A lone tyrosine sat at the end of a helix on the target, a DUF5619 domain-containing protein from a Deltaproteobacteria bacterium. That helix and a neighboring strand formed the site for a 66-residue minibinder. All structures and outcomes here were computational predictions, presumably reasonable but not measured.

The target sequence was: MKITVEVRIPDKDISFDEARALAESVASVYSDDPMLLAWYDRQNDRFFPQVTCCDCGDGRPTWEIYADSRGASVKVVDNDGDYVFLFI

The starting binder was: NLRRYSVTELKEPAIKMLPAILRALEGYKPKSVEILVKEEYPEQFKDYPDIIIQIDVEVEEEEENN

Backbone model:
């Protein structure tokens, strides 16, 4: 089971560090020590981990496929995907 | 004693998240927060749904205080 939390603050230009802090706060509800598995920063077109191999055909980004394969349980999406964070 | 928050639908996961979300958002001084919880059953036959919590935040503009 994965919980997806979509947070929209359209009137605010959130930095990556602010978005990460918010995402960690949200993930802490379900995990005492959430571990960040993957992230995507659309604002700067960057993502982690830098995995180039993809599971072609399911339509998910490589960073999400990676996190899901590692057991990601919380996904936090900021401002319609400007930032995405995946935790276990 | 609280900022005005709108809650359309809540489920237990969203209720557990609300205090942490509100604390994380206090720096943005939210004017309203709307939370919608959805259950999605993917096409496969899982025993449990995916849970989606949508949080829409309207923030105060701090350019004028009289």
């Amino acid at each position: 089971m994965k919980i997806t939390v979509e947070v929209r603050i359209p009137d605010k230009d959130i930095s990556f560090d602010e978005a990460r802090a918010l995402a960690e706060s949200v993930a802490s509800v379900y995990s005492d020590d959430p571990m960040l598995l993957a992230w995507y920063d659309r604002q700067n077109d960057r993502f982690f981990p830098q995995v180039t191999c993809c599971d072609c055909g399911d339509g998910r980004p490589t960073w999400e496929i990676y996190a899901d394969s590692r057991g990601a349980s919380v996904k936090v999406v900021d401002n319609d995907g400007d930032y995405v964070f995946l935790f276990i | 004693n609280l900022r005005r928050y709108s809650v359309t639908e809540l489920k237990e996961p969203a209720i557990k998240m609300l205090p942490a979300i509100l604390r994380a958002l206090e720096g943005y001084k939210p004017k309203s927060v709307e939370i919608l919880v959805k259950e999605e059953y993917p096409e496969q036959f899982k025993d449990y749904p995916d849970i989606i919590i949508q949080i829409d935040v309207e923030v105060e503009e701090e350019e004028e205080n009289n």

The binder's second strand paired with the backbone of target Thr4, Glu6 and Arg8, while its helix lay against target Leu22, Val26, Val29 and Tyr30. Each candidate mutated the working design, the best binder so far.

The first candidate combined Pro13→Met, Ala24→Asp and Pro49→Leu. In the binder's helix, Pro13 had rested on target Tyr30 and Ala24 had grazed target Leu22 and Ser25; loop residue Pro49 had brushed target Met1. The calculation disfavored the set and gave no reliable pose, leaving the cause open.

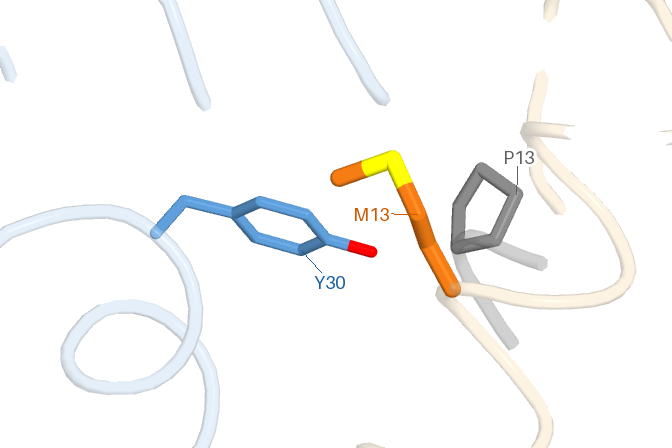
Pro13→Met is overlaid on the earlier pose near target Tyr30, with the old side chain gray, the new orange and the target blue. In every panel, a dashed line is a polar contact in that particular model; the description keeps to bonds found in a majority of the models.

Next came Ala20→Phe, Ile51→Lys, Ile52→Leu and Ile53→Met. The alanine had skimmed target Ser25 and Val29, and the isoleucines had lined the target strand from Ile3 to Glu6. This candidate scored below the working design and could not be placed with confidence.

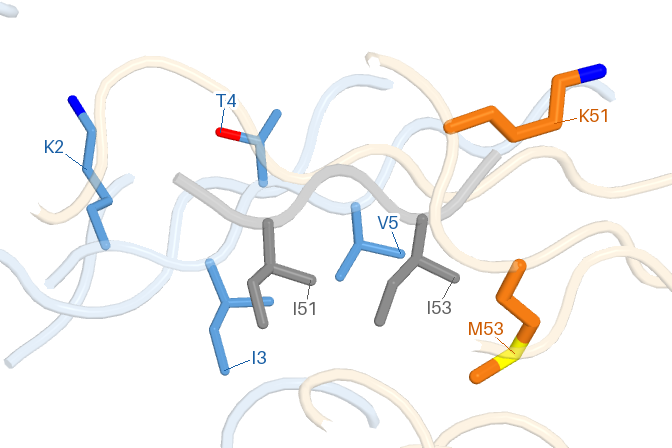
Ile53→Met and Ile51→Lys are overlaid on the earlier pose beside target Lys2 through Val5.

Ile53→Val alone shortened a strand side chain that had touched target Ile3 and Val5. Predicted binding was essentially unchanged. Valine kept the backbone hydrogen bonds and the Val5 contact, suggesting that the extra carbon was dispensable.

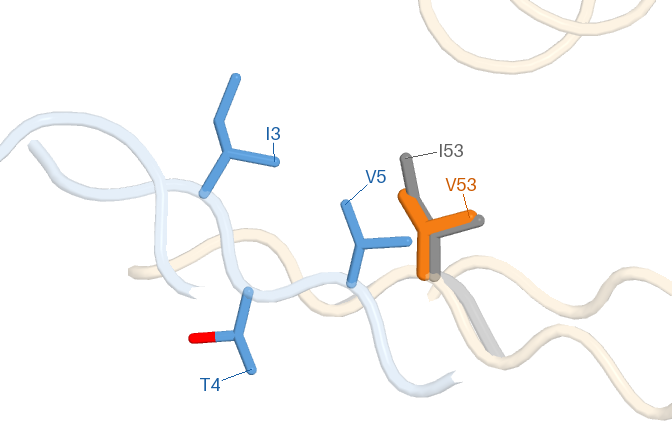
Ile53→Val is shown with target Ile3, Thr4 and Val5.

Tyr48→Trp replaced a loop residue that had leaned on target Met1 and hydrogen-bonded to its backbone. It was predicted to impair binding. No dependable pose emerged; the missing hydroxyl or the bulkier ring may have been responsible.

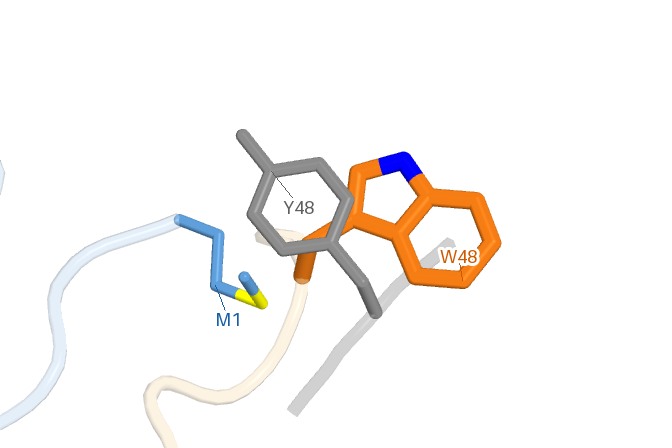
Tyr48→Trp is overlaid on the earlier pose near target Met1.

Lys16→Tyr, Gln54→Asn and Asp56→Trp changed residues that had, respectively, grazed target Val29, hydrogen-bonded to target Glu6 and formed a salt bridge with target Arg8. The candidate scored about level. Both polar links vanished, but the binder shifted and its loop gained contacts along the target strand, perhaps compensating.

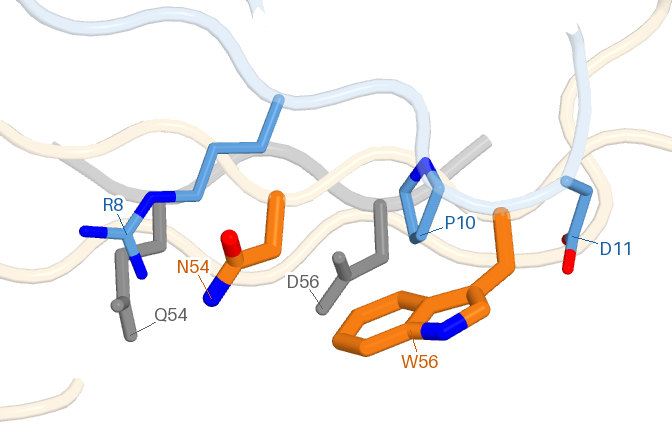
Gln54→Asn and Asp56→Trp appear near target Arg8, Pro10 and Asp11, with the old binder overlaid on the new pose.

Glu58→Lys reversed a strand charge that had no steady target partner. The calculation was indifferent. Lysine found no partner either, though binder Asp50 gained a hydrogen bond to the backbone of target Lys2.

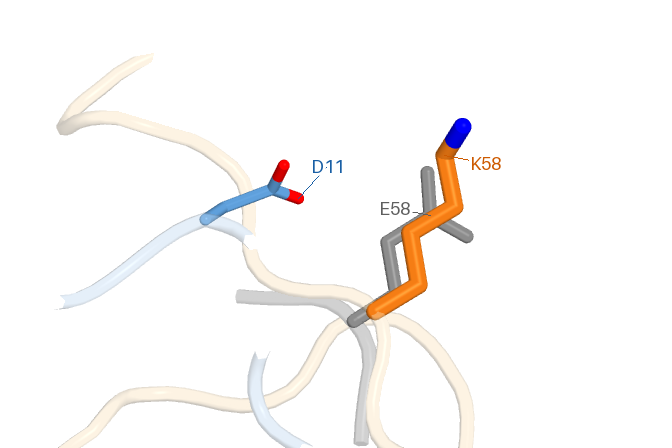
Glu58→Lys is shown with target Asp11.

Another candidate joined Thr8→Asp, Ala24→Phe, Lys31→Asp and Ile51→Gly. Only the alanine, lightly touching the target helix, and the isoleucine, backbone-paired with target Thr4, had been at the interface. It was strongly disfavored, with no trustworthy pose. Glycine may have loosened the strand pairing, but its effect was not isolated.

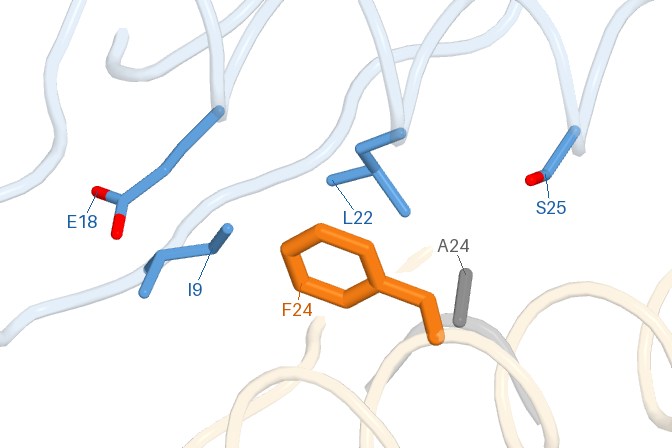
Ala24→Phe is shown among target Ile9, Glu18, Leu22 and Ser25.

Val59→Ile enlarged a strand residue lying against target Asp11. Predicted binding hardly moved. Isoleucine met target Ile9 instead, apparently an even trade, and the starting binder remained the working design.

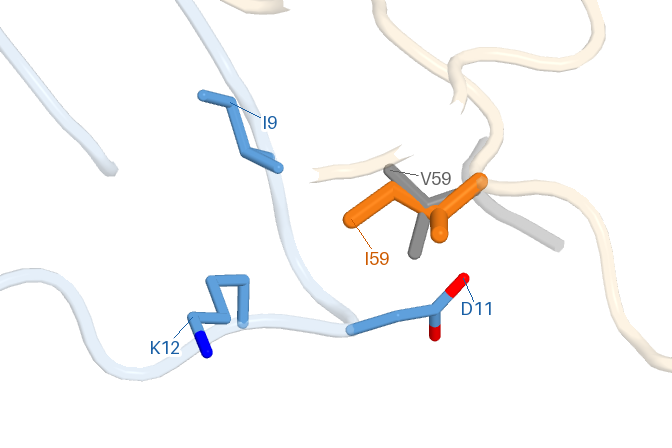
Val59→Ile appears beside target Ile9, Asp11 and Lys12.

Pro13→Asp, Ile21→Val and Ile53→Val came together. The proline had touched target Tyr30, the first isoleucine had grazed target Val26, and the second had met target Ile3 and Val5. The trio was predicted to improve binding greatly and became the working design. Binder Asp13 and Val53 both contacted target Tyr30, as did binder Leu2, while binder Asn1 hydrogen-bonded to target Ser31 and Asp32. Since Ile53→Val alone had been neutral, the gain probably required at least one of the other mutations.

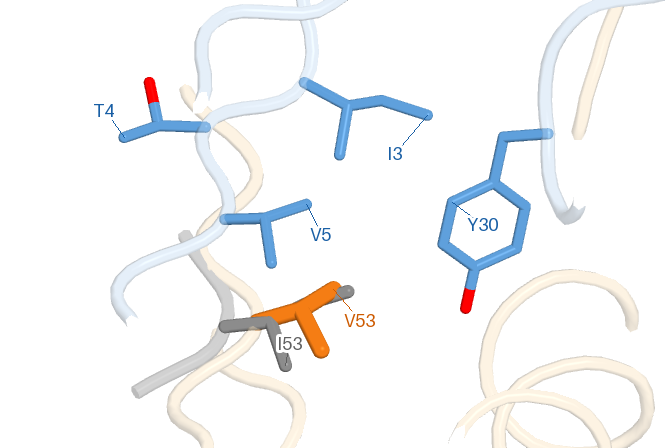
Ile53→Val is shown with target Ile3, Thr4, Val5 and Tyr30.

The following candidate carried Val21→Ile, Ile51→Asn, Gln54→Arg and Val57→Ile. Binder Val21 had only brushed target Leu22 and Val26, and the glutamine had skimmed target Glu6 and Arg8. Binder Ile51 and Val57 had paired with the target strand, touching its Ile3 and Ile9. The calculation favored the set, and all four were carried forward.

The restored Ile21 settled against the target helix, Asn51 hydrogen-bonded to the backbone of target Lys2, and Arg54 formed a salt bridge with target Glu6, despite the like charge of target Arg8 nearby. Binder Asp13 also gained a hydrogen bond to target Tyr30. Any of these could have contributed.

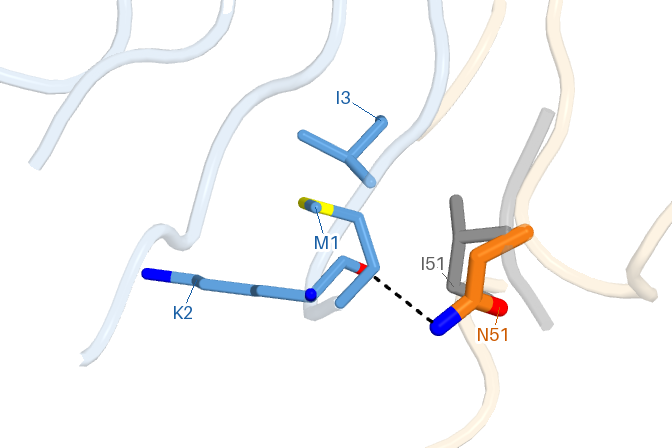
Ile51→Asn appears beside target Met1, Lys2 and Ile3.

Asp13→Tyr, Tyr28→Phe and Asn51→Asp replaced side chains that had hydrogen-bonded to target Tyr30, Glu18 and the Lys2 backbone, respectively. The result scored below the working design. The binder took a different pose without those three bonds, and its Asp51 had no steady contact. Aspartate lacks asparagine's hydrogen-bond donor, which may have been part of the cost.

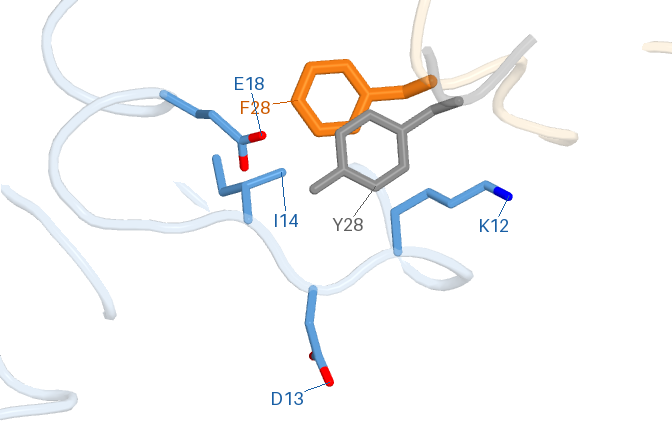
Tyr28→Phe is shown with target Lys12, Asp13, Ile14 and Glu18.

Ala20→Glu and Ile21→Gly, at helix positions touching target Ser25, Leu22 and Val26, were combined with Val53→Thr and Arg54→Met, at strand positions touching target Val5, Glu6 and Arg8. They were predicted to impair binding severely. The pose shifted, and although threonine hydrogen-bonded to target Tyr30, the isoleucine's packing and the arginine's salt bridge were gone. Those losses plausibly outweighed the new bond.

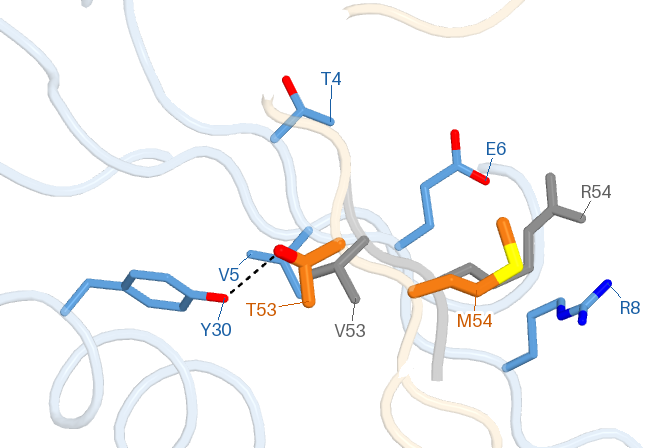
Val53→Thr and Arg54→Met appear with target Thr4, Val5, Glu6, Arg8 and Tyr30.

Glu58→Lys was then tried on the current working design, where the glutamate still lacked a steady target contact. This time it scored far below. The binder shifted, and its Tyr48 lost a hydrogen bond to target Glu6. The lysine made no lasting contact that could explain the drop.

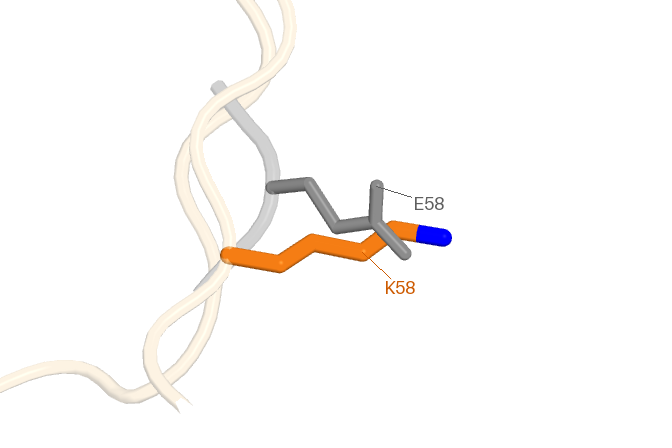
Glu58→Lys is shown with the old binder overlaid on the new pose and no target residue close enough to draw.

Arg54→Lys kept the charge of a residue that had lain across target Glu6 and Arg8, salt-bridging the former. The calculation strongly disfavored it. In the shifted pose, lysine held neither partner. Positive charge alone seemed insufficient, perhaps because arginine's flat guanidinium group offered both packing surface and several hydrogen-bond donors.

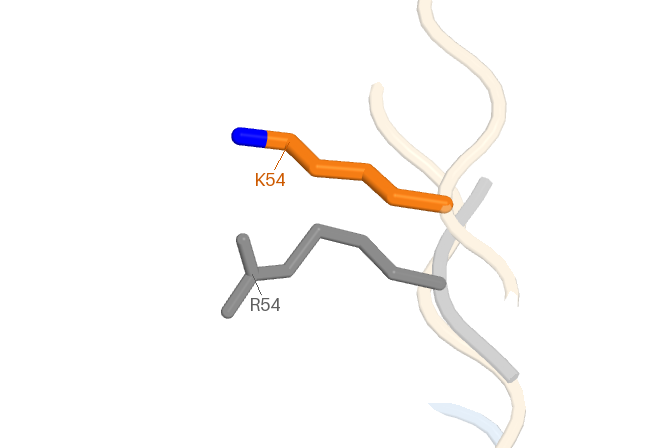
Arg54→Lys appears with the old binder laid onto the new pose and no target residue within drawing range.

Leu10→Ala trimmed a helix residue that had only grazed target Ile3. The candidate scored far below the working design. Alanine lost that touch, and other contacts went too, including binder Val53 against target Val5. Leucine may have supported the binder's own fold.

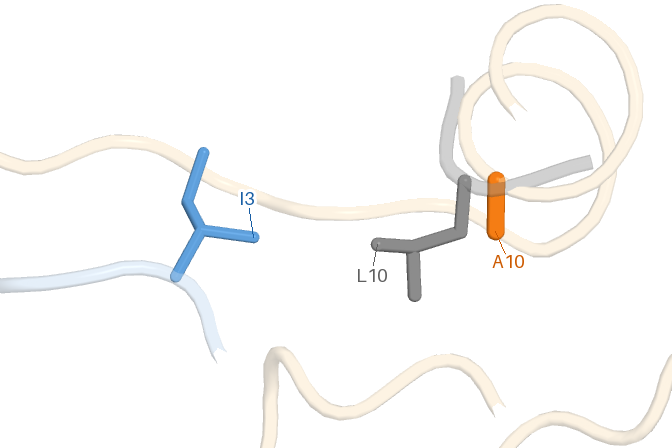
Leu10→Ala is shown near target Ile3.

Lys16→Leu, Ala24→Val, Asn51→Ser and Ile52→Asp followed. The lysine had touched target Val29, the alanine had brushed target Leu22, and the other two had engaged target Lys2 through Thr4. The set was heavily disfavored. In a different pose, valine reached target Glu18, Ala21 and Leu22, but serine and aspartate made no steady contact, suggesting that this end of the strand pairing had come undone.

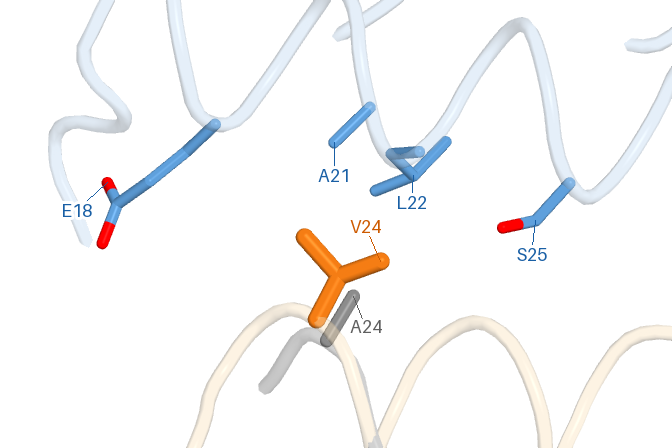
Ala24→Val appears among target Glu18, Ala21, Leu22 and Ser25.

Leu10→Phe, Asp13→Glu, Ile52→Met and Asp56→Asn altered residues that had faced target Ile3, Tyr30, Thr4 and Arg8, respectively. They were predicted to impair binding. Phenylalanine and glutamate both met target Ile3, but the hydrogen bond to target Tyr30 and the salt bridge to target Arg8 disappeared, possibly costing more than the packing returned.

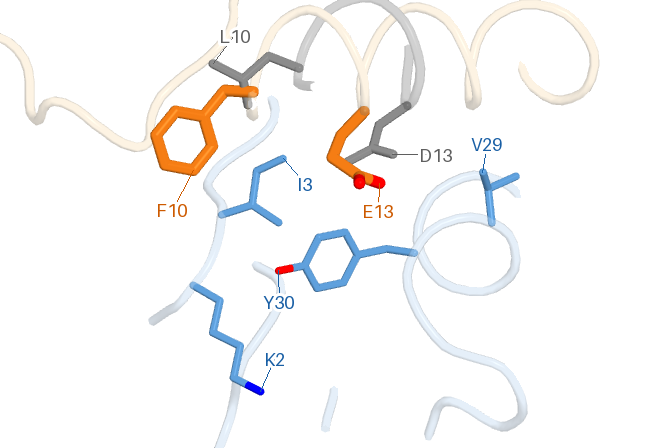
Asp13→Glu and Leu10→Phe are shown with target Lys2, Ile3, Val29 and Tyr30.

Val33→Ile enlarged a residue in the binder's first strand that had no steady target contact. It scored above the working design and was kept. Isoleucine also stayed off the target, but binder Ala24 and Glu26 gained backbone hydrogen bonds to target Lys12. Altered packing within the binder might have repositioned them.

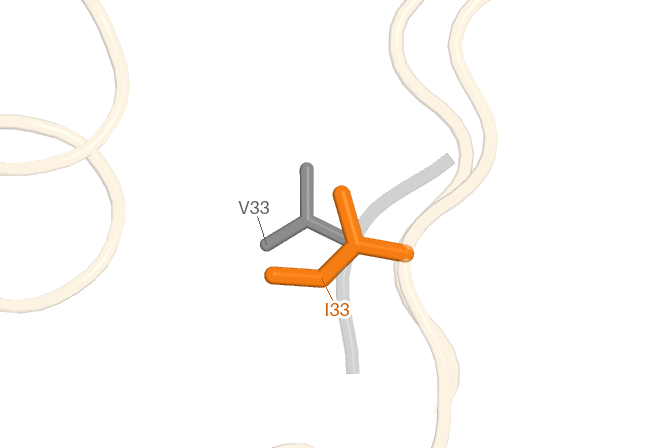
Val33→Ile is shown with no target residue close enough to draw.

That candidate was the best overall, with a confidently modelled interface and predicted binding far above the start. It retained Pro13→Asp, Val33→Ile, Ile51→Asn, Ile53→Val, Gln54→Arg and Val57→Ile.

Its sequence was: NLRRYSVTELKEDAIKMLPAILRALEGYKPKSIEILVKEEYPEQFKDYPDNIVRIDIEVEEEEENN

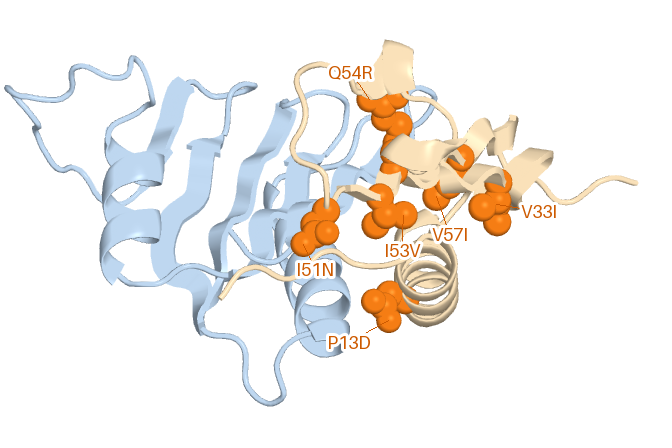
The final complex is shown with the target pale blue, the binder pale orange and side chains changed from the start as orange spheres.

For this target, the predictions favored a binder whose positions 51, 53, 55 and 57 paired backbone to backbone with target Thr4, Glu6 and Arg8. The preferred strand offered Asn51 to the backbone of target Lys2, a branched hydrophobic residue at 53 to target Val5, and Arg54 and Asp56 to the opposite charges of target Glu6 and Arg8. The preferred helix placed Asp13 within hydrogen-bonding reach of target Tyr30 and hydrophobic Met17 and Ile21 against the target helix, with binder Leu10 and Ile33 apparently giving indirect support.

The calculation disfavored lysine at binder position 54, alanine at 10, tryptophan at 48 in the starting design, and lysine at 58 in the later one. Less certainly, because the mutations came in groups, it argued against glycine at the interface and acidic side chains at 51 or 52.